User: The target is a DUF7352 domain-containing protein from Caudoviricetes.

Target sequence: MTTKTVVHRVTIPFADETLVQLPGFVRALHAAPARPHIDPTETSIELWYLAIADIDEVMDVRVRVAGTGHPFTFRADHLASFLTNGGQFVWHVFVEYPLEEKLR

Starting nanobody, numbered sequentially: EVQLQASGGGLVQAGGSLRLSCAASRSTFRIVVRGWYRQAPGKQRELVASIFRKSDTKYPDSVKGRFAISRDNAENTVYLQMNSLKPEDTAVYYCNTLDMYLREFWGQGTQVTVSS

All structures and effects on binding here come from computation, not experiment.

Is D56F expected to raise or lower binding?

Advisor: Neither; predicted binding stays about level. In CDR2, binder Asp56 hydrogen-bonds to the target backbone but sits near the like-charged target Asp56. Phenylalanine removes that repulsion and packs against target Ile55 and Glu57, while the pose shifts and neighbouring hydrogen bonds disappear. These effects may cancel, and the starting design remains the incumbent.

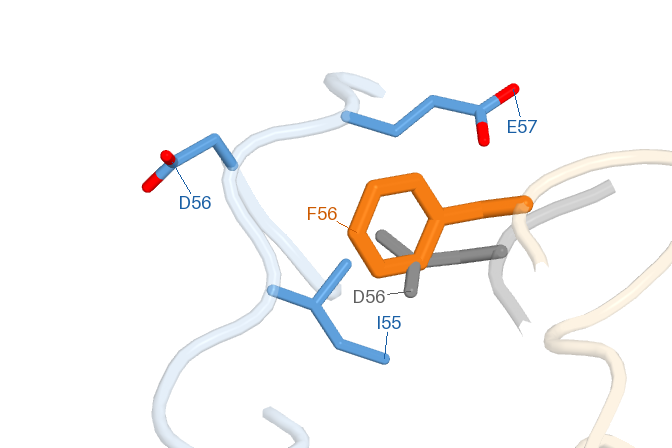
D56F beside target Ile55, Asp56 and Glu57, with the old side chain gray, the new one orange and target residues blue. Throughout, dashed lines are the polar contacts of just the one model drawn; a bond that most other predictions lack is treated as absent in the text.

User: Is R30F+S55K+E104H predicted to make a weaker binder?

Advisor: No, a stronger one is predicted, and it becomes the incumbent. In CDR1, Arg30 only grazes the target, whereas Phe30 rests against target Met59, Pro98 and Glu100. Lys55 trades serine's side-chain hydrogen bond to target Glu57 for packing; His104 makes no lasting contact. The pose shifts, giving binder Arg34 and Arg53 salt bridges to target Glu101 and Glu100. Better packing and charge pairing may both contribute, though no change is isolated.

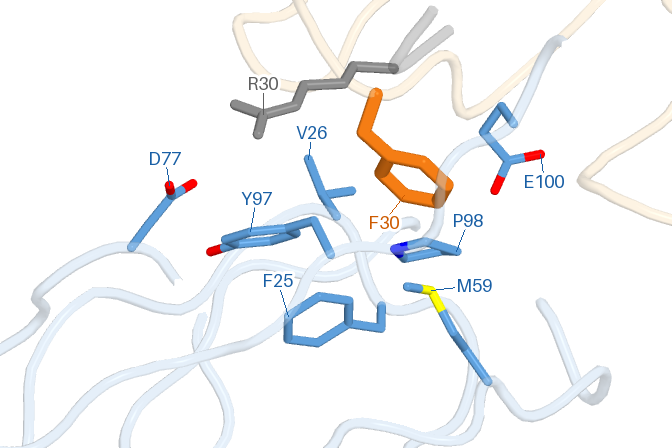
R30F with target residues including Met59, Pro98 and Glu100.

User: Is the computed effect of R34E+K55R+Y101F on affinity positive, negative or null?

Advisor: Strongly negative, as modelled. Binder Glu34 loses arginine's salt bridges to target Glu100 and Glu101, and reversing the charge near that acidic loop is a plausible cause. Arg55 gains a salt bridge to target Glu57 and Phe101 still packs on target Arg27, but binder Phe30 leaves target Met59 and Pro98.

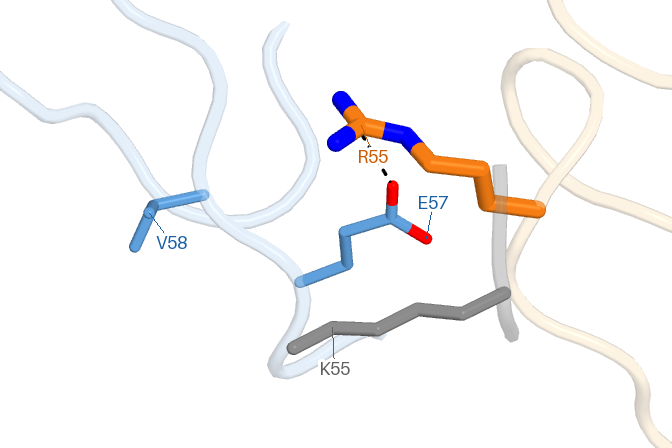
K55R beside target Glu57 and Val58.

User: Would T28S be expected to raise or lower binding?

Advisor: Neither, by the prediction, so the incumbent stays. Neither threonine nor serine at this CDR1 position touches the target consistently, and nearby contacts only reshuffle.

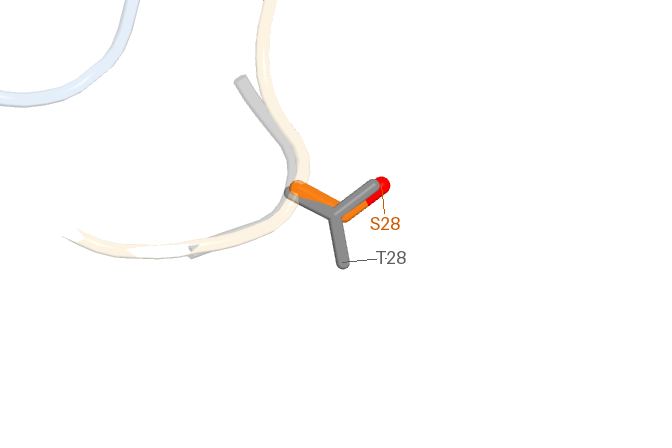
T28S, with no target residue close enough to draw.

User: Does D56F weaken the current incumbent's predicted binding?

Advisor: No, it is predicted to be about equivalent, and is not kept. Phe56 gives up aspartate's hydrogen bond to the backbone of target Asp56, but retains the packing on target Ile55 and the main-chain bond to Glu57, which evidently need no aspartate.

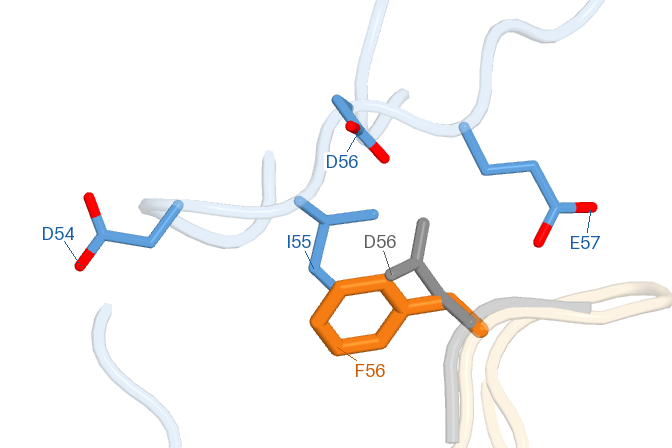
D56F near target Asp54, Ile55, Asp56 and Glu57.

User: What is the modelled effect of V33I+K54E on affinity?

Advisor: Positive in the prediction, making this the new incumbent. Binder Val33 has no stable contact, while the longer Ile33 reaches target Ile52; binder Phe30 also picks up target Val26. Glu54 keeps lysine's backbone hydrogen bond to target Glu57. Added hydrophobic packing is the likelier explanation, though the changes come together.

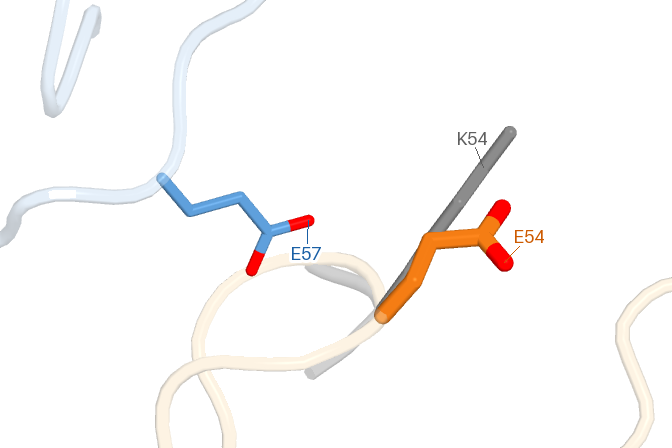
K54E beside target Glu57.

User: Is R34Y+R53S predicted to raise or lower binding?

Advisor: It is expected to lower it. Tyr34 loses the salt bridge to target Glu100, and Ser53 lacks arginine's packing on target Met59. The pose moves, and binder Phe30 and Val32 part from target Val26 and Ile52. Losing Arg34 may again matter, but it is not tested alone.

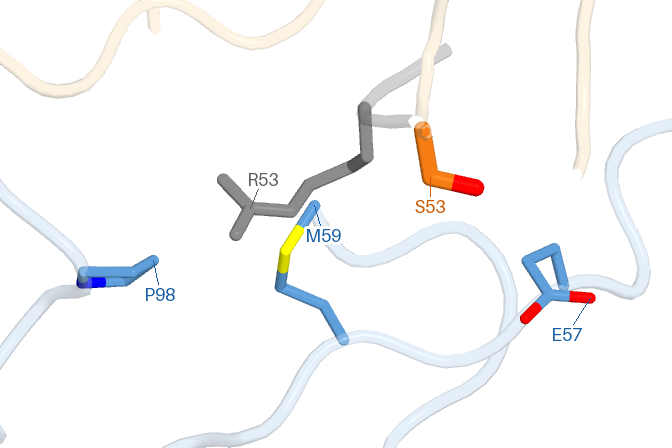
R53S near target Glu57, Met59 and Pro98.

User: Is I31V+L98V expected to be a weaker binder?

Advisor: Yes, according to the prediction. Binder Ile31 and Leu98 merely brush target Glu100 and Thr3, and the valines make no regular contact. Binder Phe30 and Val32 also lose target Val26 and Ile52, so the larger side chains may help position the loops.

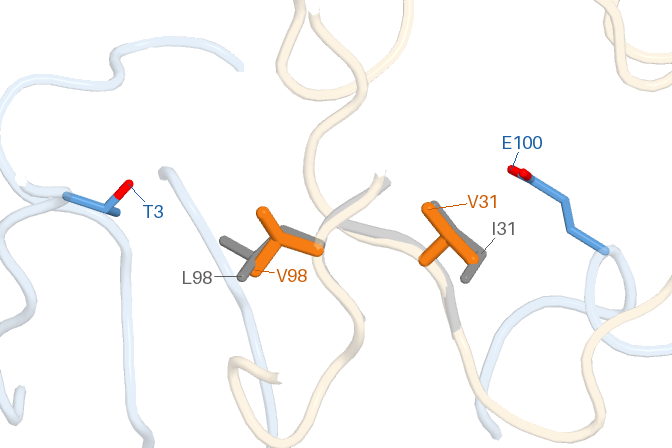
I31V+L98V with target Thr3 and Glu100.

User: Is R26T+E54W positive, negative or null for predicted affinity?

Advisor: Sharply negative: no reliable binding pose is predicted. In the incumbent, binder Arg26 skims target Glu101, Lys102 and Leu103, and Glu54 bonds through its backbone to target Glu57. Bulky tryptophan might disturb CDR2, but there are no dependable new contacts to judge from.

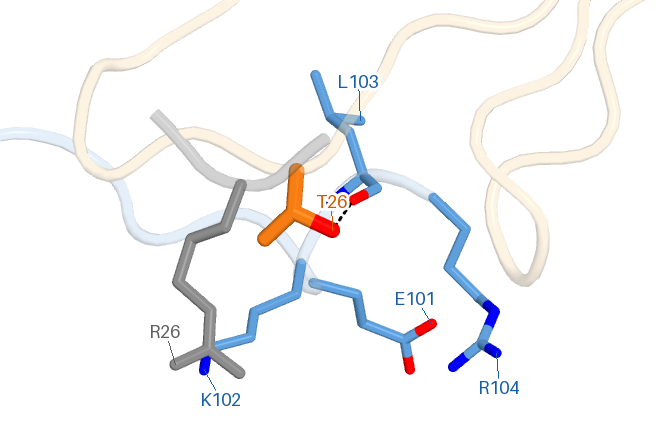
R26T near target Glu101, Lys102, Leu103 and Arg104.

User: Would S27K+E54T+K55N be expected to raise or lower binding?

Advisor: Lower it greatly, by the prediction. Thr54 and Asn55 both lose the backbone hydrogen bonds to target Glu57, and Lys27 adds only a faint touch on target Leu103. The pose shifts and binder Phe30, Val32 and Phe52 shed contacts, suggesting that CDR2's hold on Glu57 helps seat the nanobody.

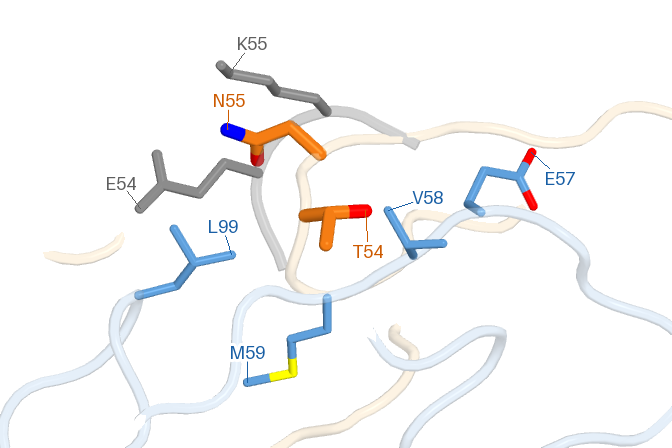
E54T+K55N near target Glu57, Val58 and Met59, with the old binder laid onto the new pose.

User: Does F52R+R53F weaken predicted binding?

Advisor: Yes, the modelled loss is large. Binder Phe52 lies against target Gly24, Ile52, Ile55 and Glu57. Arg52 keeps Ile55 and forms a salt bridge with target Asp54, while Phe53 takes over much of the old ring's patch. However, binder Asp56 loses its hydrogen bonds to the target backbone. Moving the ring along by one residue may distort CDR2.

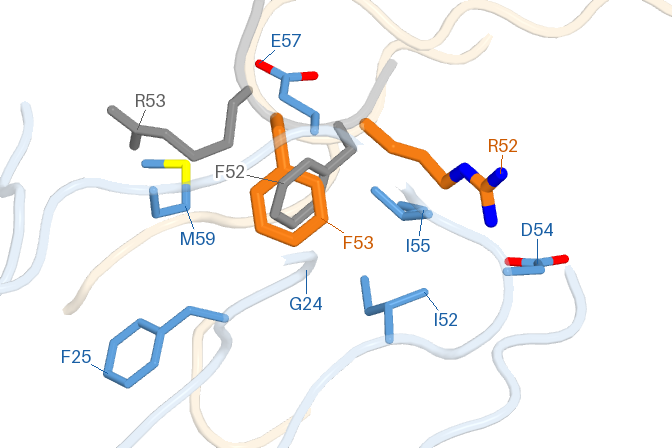
F52R+R53F with target residues including Gly24, Ile52, Asp54 and Ile55.

User: What effect does F52H+M100I have on computed affinity?

Advisor: A heavily negative one is predicted, with no convincing pose. Histidine is smaller and more polar than the phenylalanine covering target Ile52 and Ile55. In CDR3, branched isoleucine replaces a methionine that packs on target Arg27 and Tyr97 and bonds to Arg27 through its backbone. Either change could be responsible.

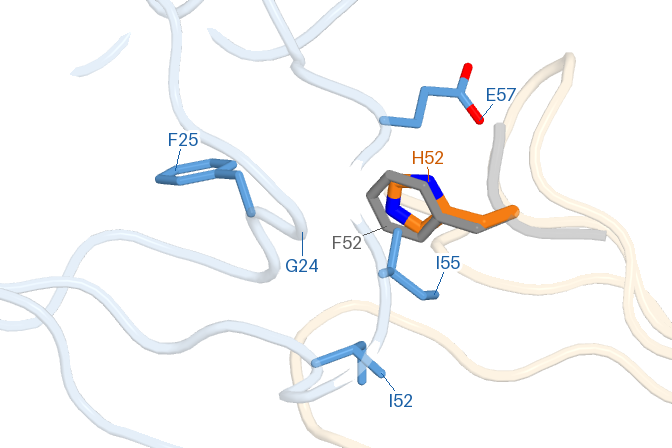
F52H near target Gly24, Phe25, Ile52, Ile55 and Glu57.

User: Is F52Y alone expected to raise or lower binding?

Advisor: It is predicted to raise it, and this variant becomes the incumbent. Tyr52 still packs on target Gly24, Ile55 and Glu57, exchanges target Ile52 for Phe25, and hydrogen-bonds to the Phe25 backbone. Binder Asp56 also gains contacts with target Glu57, although binder Glu54 now sits near that like charge. The hydroxyl probably helps by finding a polar partner while the ring stays packed.

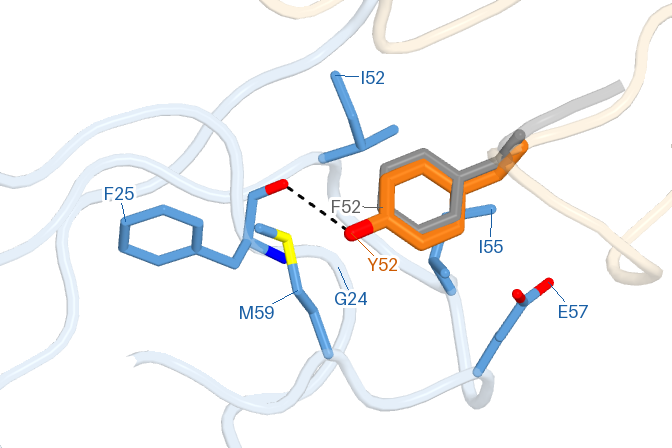
F52Y with target residues including Gly24, Phe25, Ile55 and Glu57.

User: Is R53G+K55S predicted to give a weaker binder?

Advisor: Not weaker, just about equal in the prediction, so the incumbent stands. Gly53 gives up arginine's packing on target Met59, but binder Tyr52 takes it up. Ser55 keeps the backbone bond to target Glu57 and adds one from its side chain. Arg53 thus looks dispensable in this combination.

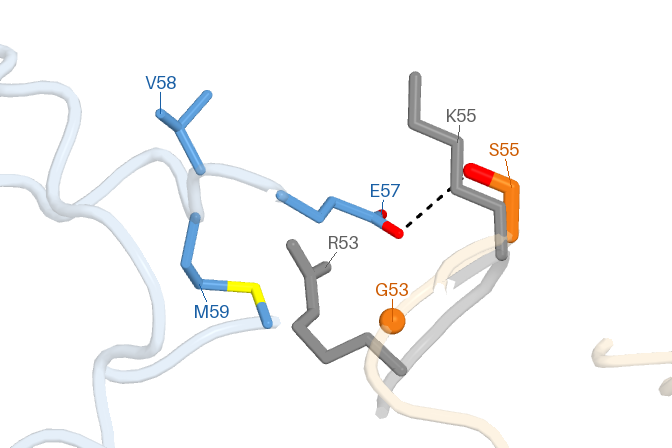
R53G+K55S near target Glu57, Val58 and Met59.

User: Is the effect of R53Y+Y101K positive, negative or null?

Advisor: Negative, as computed. Tyr53 extends its packing from target Met59 to Glu57 and Pro98, but Lys101 hardly reaches target Arg27, which Tyr101 packs against. A positive charge facing arginine may be the cost, though the pair is not separated.

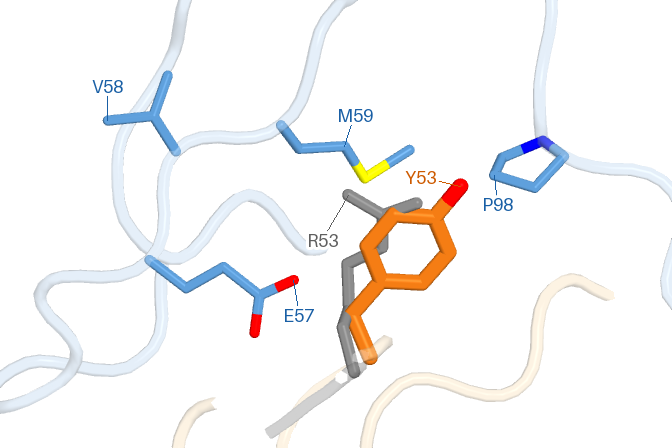
R53Y near target Glu57, Val58, Met59 and Pro98.

User: Would Y52K+E54D+Y101H be expected to raise or lower binding?

Advisor: It is predicted to lower it steeply, leaving no trustworthy pose. Lys52 removes the ring and hydroxyl that engage target Phe25, Asp54 shortens a binder residue bonded to target Glu57, and His101 puts a more polar ring at the position facing target Arg27. Their shares of the loss are unknown.

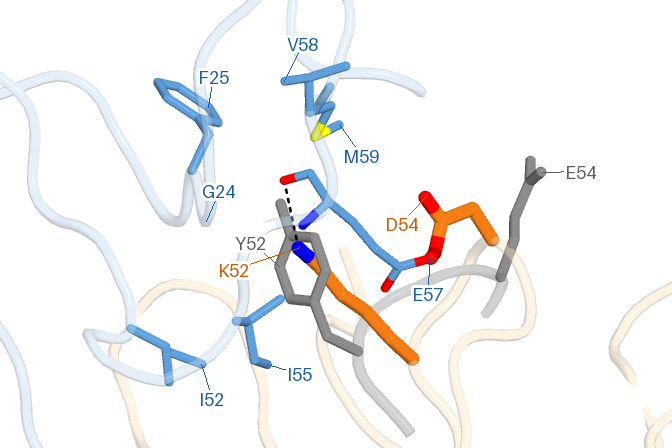
Y52K+E54D with target residues including Phe25, Ile55 and Glu57.

User: Is Y52F+Y101F expected to weaken the binder?

Advisor: Yes, predicted binding falls a long way. Phe52 loses the hydrogen bond to target Phe25, undoing the earlier gain. Phe101 still packs on target Arg27, yet binder Phe30 comes away from target Val26, Met59 and Pro98. The previous Phe101 variant also loosens Phe30, but the contacts do not show why.

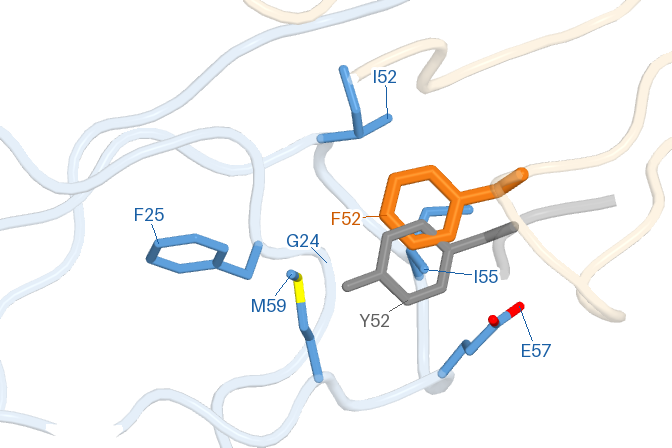
Y52F with target residues including Gly24, Phe25, Ile52 and Ile55.

User: What is the predicted effect of I33L on affinity?

Advisor: Essentially null in the model, so Ile33 stays. Leu33 keeps target Ile52 and adds target Thr3, while binder Val32 loses its contact with Ile52. Either hydrophobic isomer seems to suit this spot.

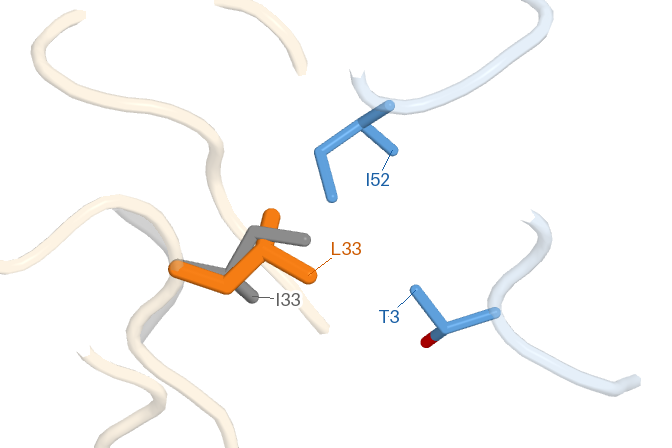
I33L beside target Thr3 and Ile52.

User: Is Y101L expected to raise or lower binding?

Advisor: Neither; predicted binding is much the same, and Tyr101 stays. Leucine packs on target Arg27 as tyrosine does, so neither the ring nor the hydroxyl appears essential there.

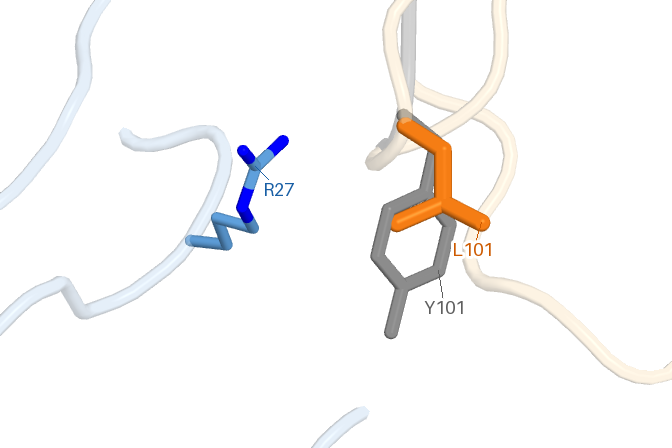
Y101L beside target Arg27.

User: Which design is best overall, and what does this target want?

Advisor: The best carries R30F+V33I+F52Y+K54E+S55K+E104H and is predicted to bind far better than the start.

Final sequence: EVQLQASGGGLVQAGGSLRLSCAASRSTFFIVIRGWYRQAPGKQRELVASIYREKDTKYPDSVKGRFAISRDNAENTVYLQMNSLKPEDTAVYYCNTLDMYLRHFWGQGTQVTVSS

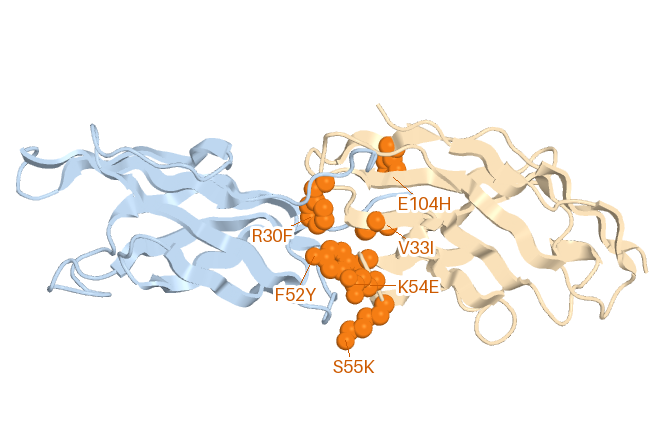
The final complex, with the target pale blue, the binder pale orange and side chains that differ from the start as orange spheres.

The predictions favor tyrosine at binder position 52, packed against target Gly24, Phe25, Ile55 and Glu57 and hydrogen-bonded to the Phe25 backbone. Binder residues 54 to 56 should keep their main-chain bonds to target Glu57; the side chains have some latitude, with lysine or serine at 55 and aspartate or phenylalanine at 56.

In CDR1, they favor hydrophobic packing, with Phe30 against target Val26, Met59 and Pro98, Val32 against Val26 and Ile52, and isoleucine or leucine at 33 against Ile52. Binder Arg34 supplies a positive partner for target Glu100. In CDR3, Met100 and either tyrosine or leucine at 101 lie against target Arg27, while Leu102 meets target Thr5 and Leu50.

The predictions disfavor variants that remove Arg34, put arginine, lysine or histidine at 52, put phenylalanine, lysine or histidine at 101, shorten both Ile31 and Leu98, or pull CDR2 off target Glu57. These warnings come from combined changes, so they mark risks without proving any one residue at fault.